The target is a bacterial DUF3820 family protein.

Target sequence: MNLDPTSLIKLNTTQMPYGKFRGVHLIDLPEPYVLWTYENQLPAGSLGELFKELYEIKVNGLEGLVKKIGNGANFN

Starting binder: DPEDGLSEEEAIRLMDELQEFYHIEASKGNVEKAKEFIKEKLKELKSPRRIAERIYRILKREAEEQEAVAEFLKVFIQVMVELGWMEPQ

Folding the sequences together gives this model.
Amino acid sequence: MNLDPTSLIKLNTTQMPYGKFRGVHLIDLPEPYVLWTYENQLPAGSLGELFKELYEIKVNGLEGLVKKIGNGANFN
Amino acid sequence: DPEDGLSEEEAIRLMDELQEFYHIEASKGNVEKAKEFIKEKLKELKSPRRIAERIYRILKREAEEQEAVAEFLKVFIQVMVELGWMEPQ
Repeated sequence: MNLDPTSLIKLNTTQMPYGKFRGVHLIDLPEPYVLWTYENQLPAGSLGELFKELYEIKVNGLEGLVKKIGNGANFN
Repeated sequence: DPEDGLSEEEAIRLMDELQEFYHIEASKGNVEKAKEFIKEKLKELKSPRRIAERIYRILKREAEEQEAVAEFLKVFIQVMVELGWMEPQ
């Protein structure tokens, strides 16, 4: 597992740009959708790279940690 | 915009369909197939150029905050240039 801090922040701030979950932050996407998309419809470019990290986070149950990292940016 | 026959919601759904197809096909190396799909979907409309310009404005706004949208916008611009609706960048 290769968790880059910049990518983790992006998972908290990037919204899905299309589809059924348009506007939902990537970290909040349902696990079944993330797994299926990773396996069958991986997006191109920067979004695809974020989905690779998101897949690992979902499989390892690390959503809480990733959200905590994003929320830390909102504290003094 | 009622003048082009699509509601705001309908234009967003079309934009979503085009962007989704692009991201899926481009990840397989099929960028030209994605561009042809965009052209075909636009040609089905009563006012293809007017709708494309409307989608362009939405994409331009969203691209300011979303890198993936900016990546798609570059391809959408290429389509508009190829159709003669925008000058080459």

Every structure and binding outcome here comes from prediction, not measurement.

## Variant 1: H23Y

True or false: compared with the starting design, H23Y changes predicted binding very little.

Result: False; predicted binding improves, and this becomes the working design. In binder helix 1, H23 packs against target Y18 and P43 and hydrogen-bonds to the A44 backbone. Tyrosine loses that side-chain bond, keeps a backbone-to-backbone bond with A44, and also reaches target P17 and L47. The larger ring probably covers this nonpolar patch better. Elsewhere, binder Q66 gains a bond to the target Q15 backbone, D16 trades its salt bridge with target R22 for packing, and Q19 loses its packing on target Y18.

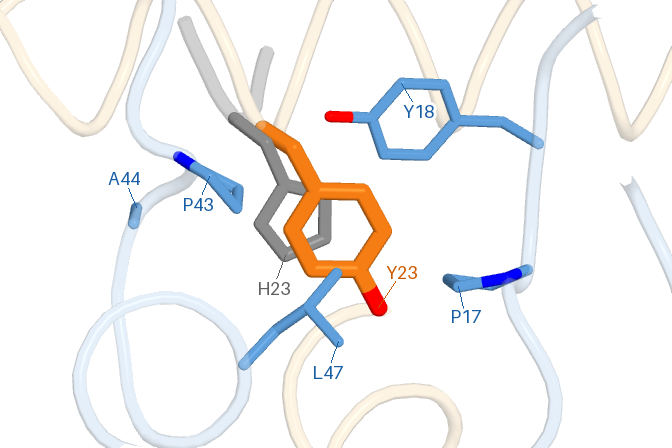
H23Y near target P17, Y18, P43, A44 and L47, with the old side chain gray, the new one orange and target residues blue. The close-ups each come from a single predicted structure, whose polar contacts are dashed; the text counts only contacts that most of the models share.

## Variant 2: E67Y

Would E67Y disrupt binding to the target?

Result: Yes, predicted binding is severely disrupted. In binder helix 4, E67 forms a salt bridge with target K10 and rests against S46. With tyrosine, the complex cannot be modelled reliably, plausibly because a bulky, neutral ring cannot replace the charge pair.

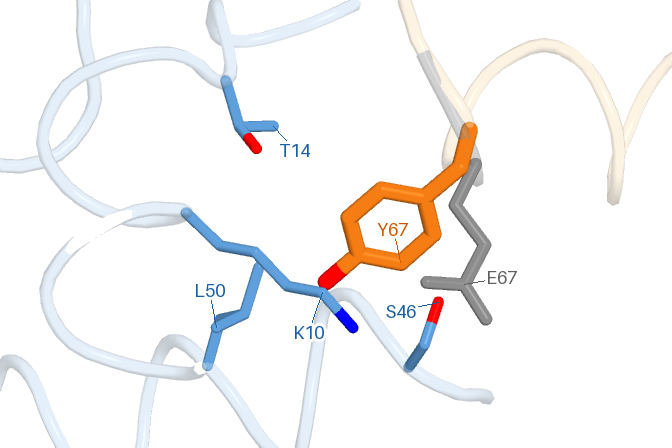
E67Y with target K10, T14, S46 and L50.

## Variant 3: E20L and I24L

Rate E20L with I24L as positive, negative or null for affinity.

Result: Strongly negative, most likely. Along binder helix 1, E20 lies against target Y18 and I24 against target Q41. The double-leucine variant has no dependable placement on the target. One substitution removes a charge and both alter shape, but this pair alone cannot apportion the loss.

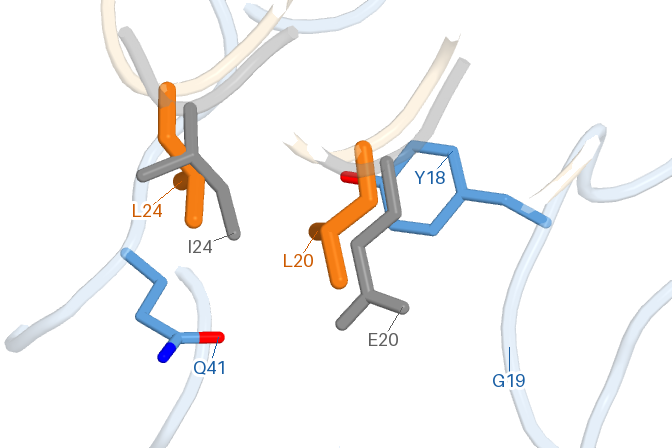
E20L and I24L with target Y18, G19 and Q41.

## Variant 4: E71K

I'm deciding whether to order E71K. Does it bind better or worse than the working design?

Result: Far worse, by prediction. E71, in binder helix 4, packs on target S46 and hydrogen-bonds to both its side chain and its backbone. With lysine, no convincing binding mode emerges. A carboxylate accepts hydrogen bonds while lysine's amino group donates them, which may explain the mismatch.

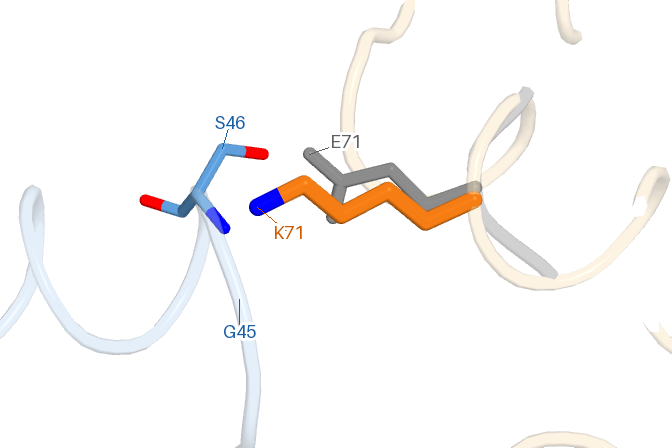
E71K laid onto the earlier design's pose, with target G45 and S46.

## Variant 5: A26D

True or false: A26D leaves predicted binding almost unchanged.

Result: False; predicted binding deteriorates sharply. A26, in binder helix 1, only grazes target A44, yet aspartate leaves the binder's position uncertain. So light a contact explains little, though a larger side chain may fit poorly here, and aspartate is also a weak helix former.

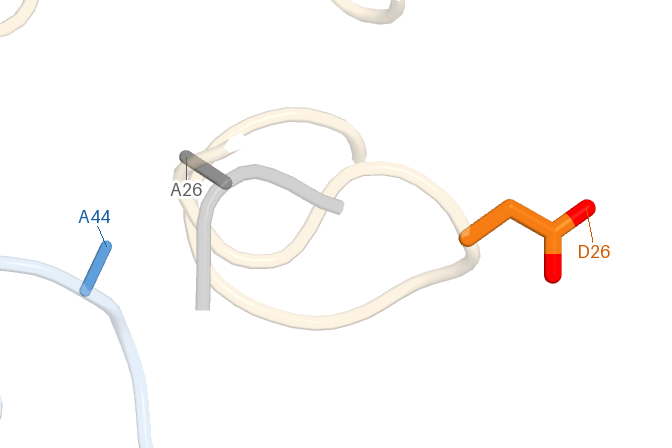
A26D laid onto the earlier design's pose, with target A44.

## Variant 6: A26R and Q66T

Would A26R with Q66T disrupt binding?

Result: Yes, the modelled loss is large. Binder A26 sits at the edge of target A44, while Q66, in a binder loop, hydrogen-bonds to the backbone of target T13 and Q15 and packs on T14 and Q15. The variant yields no trustworthy complex. Arginine may crowd the site, or threonine may be too short for those bonds.

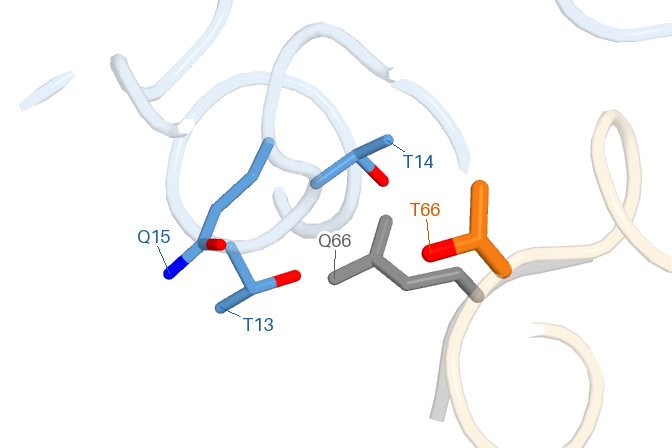
Q66T with target T13, T14 and Q15.

## Variant 7: I24L

Is I24L alone positive, negative or null for affinity?

Result: Negative, most likely. Both isoleucine and leucine pack against target Q41 from binder helix 1, so the contacts do not explain the drop; the branching of the side chain may matter. The loss is smaller than with E20L included, suggesting that E20L adds harm of its own.

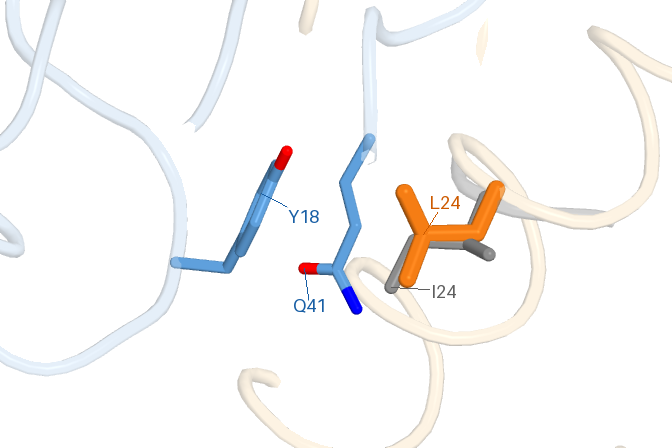
I24L with target Y18 and Q41.

## Variant 8: M15I and Q19T

Before I order M15I with Q19T, does it bind better or worse than the working design?

Result: Much worse; predicted binding falls steeply. In binder helix 1, M15 brushes target R22, and Q19 lightly contacts target P17, Y18 and R22. The variant cannot be placed with confidence. Both replacements branch close to the backbone, which could shorten their reach or strain the helix, but neither is tested alone.

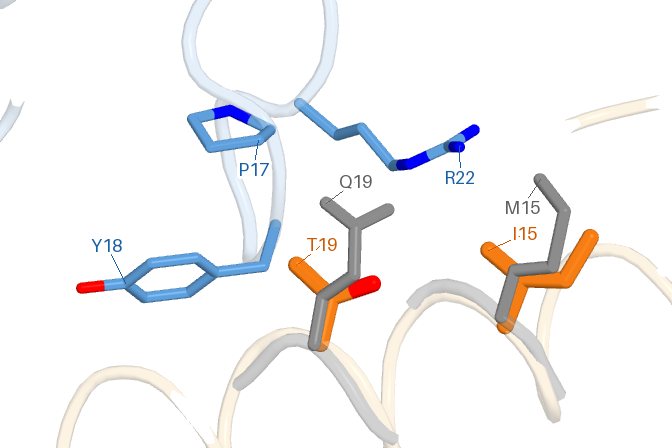
Q19T and M15I with target P17, Y18 and R22.

## Variant 9: Q19M and Q66N

True or false: Q19M with Q66N makes little difference to predicted binding.

Result: False; predicted binding improves, and both substitutions enter the working design. Binder M19 packs on target P17 and Y18, which glutamine only skims. The shorter N66 keeps the bond to the target Q15 backbone but gives up the T13 bond and the packing on T14 and Q15. Binder Y23 gains packing on target A44 and loses it on P17 and L47. Flexible, nonpolar methionine may suit the two rings, although the credit belongs to the pair.

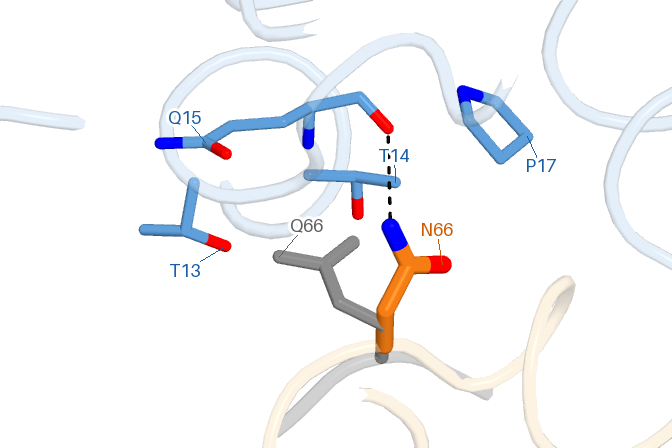
Q66N with target T13, T14, Q15 and P17.

## Variant 10: L45R

Would L45R disrupt binding?

Result: No, it enhances predicted binding and is carried forward. Position 45 lies in a binder loop, and neither residue makes a lasting contact with the target, so the interface offers no explanation. An indirect effect on the binder's fold or overall charge is possible.

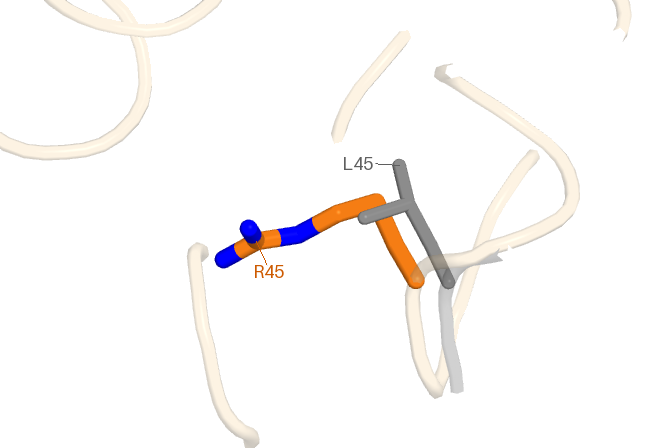
L45R, with no target residue close enough to be drawn.

## Variant 11: E62D

Rate E62D as positive, negative or null for affinity.

Result: Negative, most likely. From binder helix 3, E62 forms a salt bridge with target R22. Aspartate carries the same charge but is one carbon shorter and scarcely meets the arginine. The bridge appears to need reach as well as charge.

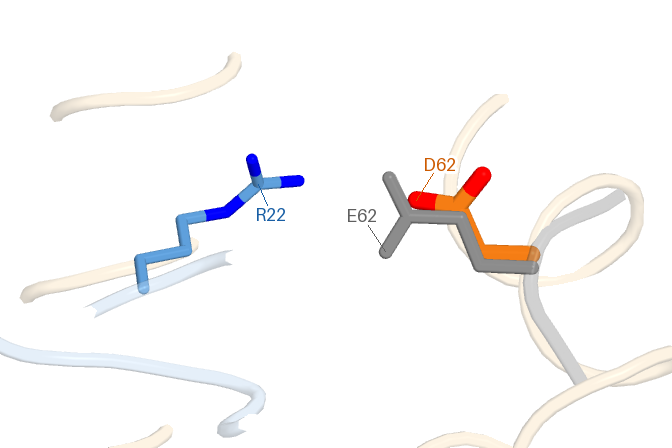
E62D with target R22.

## Variant 12: I12L and A68E

I'm considering ordering I12L with A68E. Does it bind better or worse than the working design?

Result: Far worse, in the model. In binder helix 1, I12 packs on target R22, a contact leucine does not hold. In helix 4, A68 touches target L47, whereas glutamate packs on P17, S46 and L47 and hydrogen-bonds to S46 and the L47 backbone. Meanwhile, binder E67 and E71 lose their packing on target S46, and E71 loses its bond to that backbone. The new contacts may come at the expense of better ones, though I12L could also contribute.

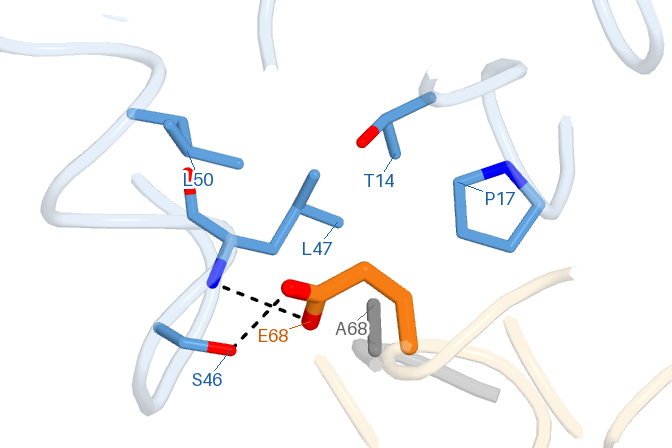
A68E with target T14, P17, S46, L47 and L50.

## Variant 13: E62Q and E71G

True or false: E62Q with E71G hardly alters predicted binding.

Result: False; predicted binding deteriorates greatly, and no reliable complex forms. Glutamine removes the charge that pairs binder E62 with target R22. Glycine removes the side chain that bonds binder E71 to target S46, and may loosen helix 4. Either could be responsible, since earlier single substitutions at both positions also lose ground.

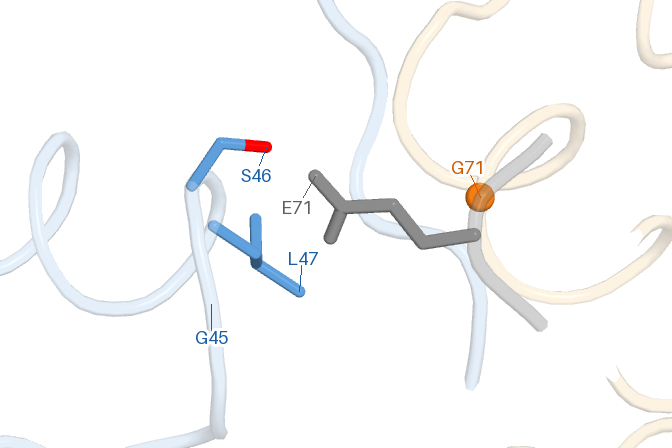
E71G with target G45, S46 and L47.

## Variant 14: D16P and S27A

Would D16P with S27A disrupt binding?

Result: No, predicted binding strengthens, and the working design takes both. In binder helix 1, D16 packs on target Y18 and bonds to the G19 backbone; proline packs on target R22 instead. A27 loses serine's bond to the target L42 backbone but still packs on P43 and A44. Binder Y23 regains target P17 and loses packing on A44, while M19 loses P17 and Y18. The contacts do not readily explain the gain, especially as proline often disturbs helices, and neither substitution is isolated.

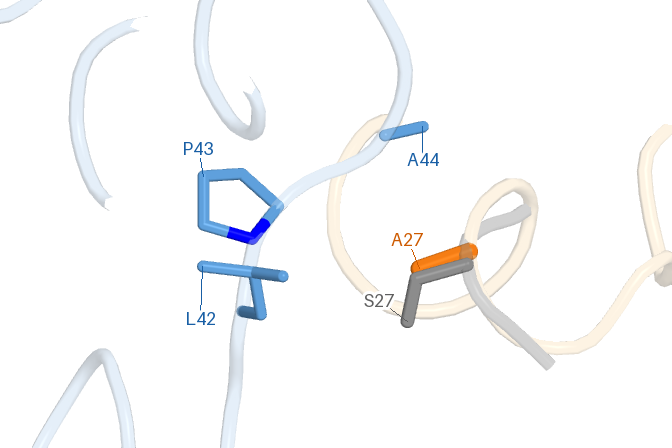
S27A with target L42, P43 and A44.

## Variant 15: E20Y

Is E20Y positive, negative or null for affinity?

Result: Strongly negative, most likely. Binder E20 packs on target Y18, and although two aromatic rings could stack in principle, tyrosine leaves the binding mode unresolved. Together with the E20L evidence, this suggests that glutamate's charge or slender shape matters here.

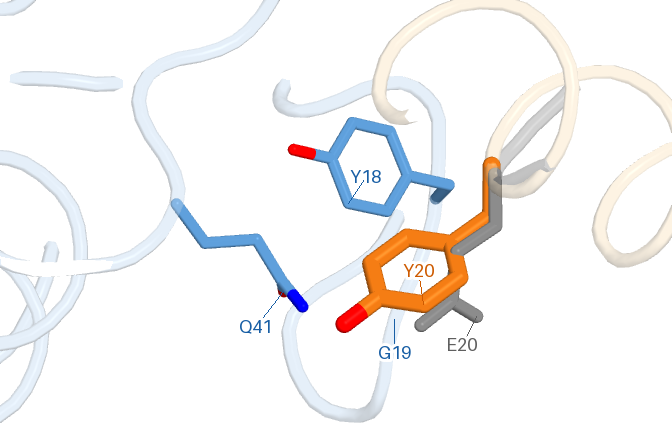
E20Y laid onto the earlier design's pose, with target Y18, G19 and Q41.

## Variant 16: P16R and I24M

If I order P16R with I24M, should I expect better or worse binding than the working design?

Result: Much worse; predicted binding drops heavily. Binder P16 rests against target R22 and I24 against target Q41, and the variant finds no credible position. Arginine may repel R22, while methionine, like leucine, lacks isoleucine's branch next to the backbone. Their effects cannot be separated.

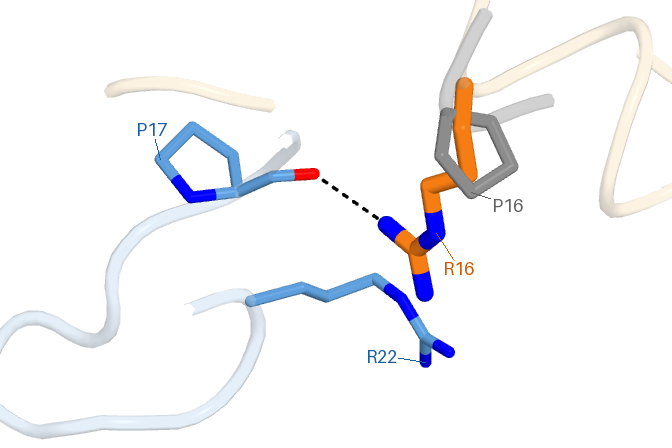
P16R with target P17 and R22.

## Variant 17: A26L and E67Q

True or false: A26L with E67Q changes predicted binding very little.

Result: False; predicted binding deteriorates markedly. Binder L26 packs more fully on target A44 than alanine does. Q67 stays against target S46 but replaces the K10 salt bridge with a hydrogen bond. Binder P16 gains target Y18 and M19 regains P17 and Y18, while Y23 loses P17 and A27 loses P43. Added bulk at 26 and lost charge at 67 are both plausible causes, consistent with earlier variants.

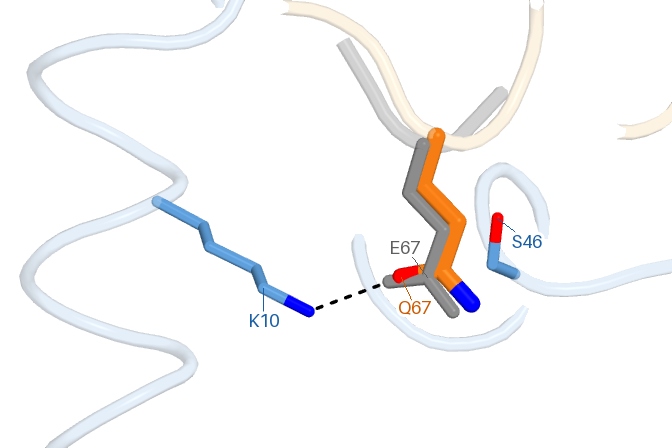
E67Q with target K10 and S46.

## What the target wants

The best design is variant 14, which carries D16P, Q19M, H23Y, S27A, L45R and Q66N. It is predicted to bind far better than the starting design, with a confidently modelled interface.

Final binder: DPEDGLSEEEAIRLMPELMEFYYIEAAKGNVEKAKEFIKEKLKERKSPRRIAERIYRILKREAEENEAVAEFLKVFIQVMVELGWMEPQ

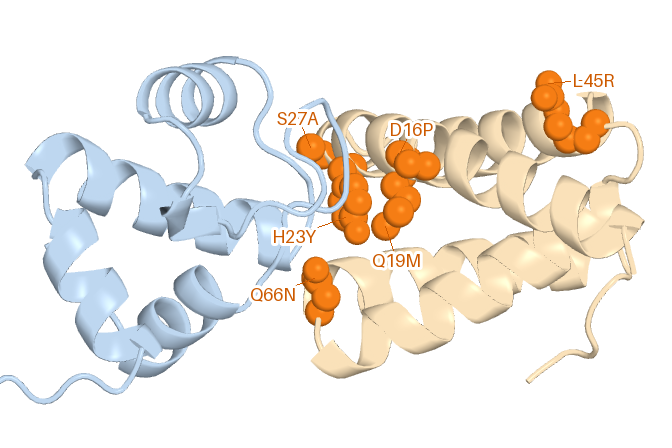
The whole final complex, with the target pale blue, the binder pale orange and side chains that differ from the start as orange spheres.

The predictions favor an aromatic residue at binder position 23, with tyrosine covering target P17, Y18 and P43 while its backbone bonds to A44. Beside it, they favor glutamate at 20 against target Y18 and isoleucine at 24 against Q41.

They also favor three further binder glutamates: E62 for target R22, E67 for K10 and E71 for S46. Every variant that shortens, neutralizes or reverses one of these fares worse.

P16 on target R22 with A27 on P43 and A44 is supported only as a pair, as is M19 with N66, which bonds to the target Q15 backbone. Binder R45 helps without a steady target contact.

The predictions argue against enlarging binder A26 or A68, placing arginine at 16, or using threonine at 19 or 66, although most of that evidence comes from double substitutions. Extra contacts appear to be no advantage when they displace the existing ones.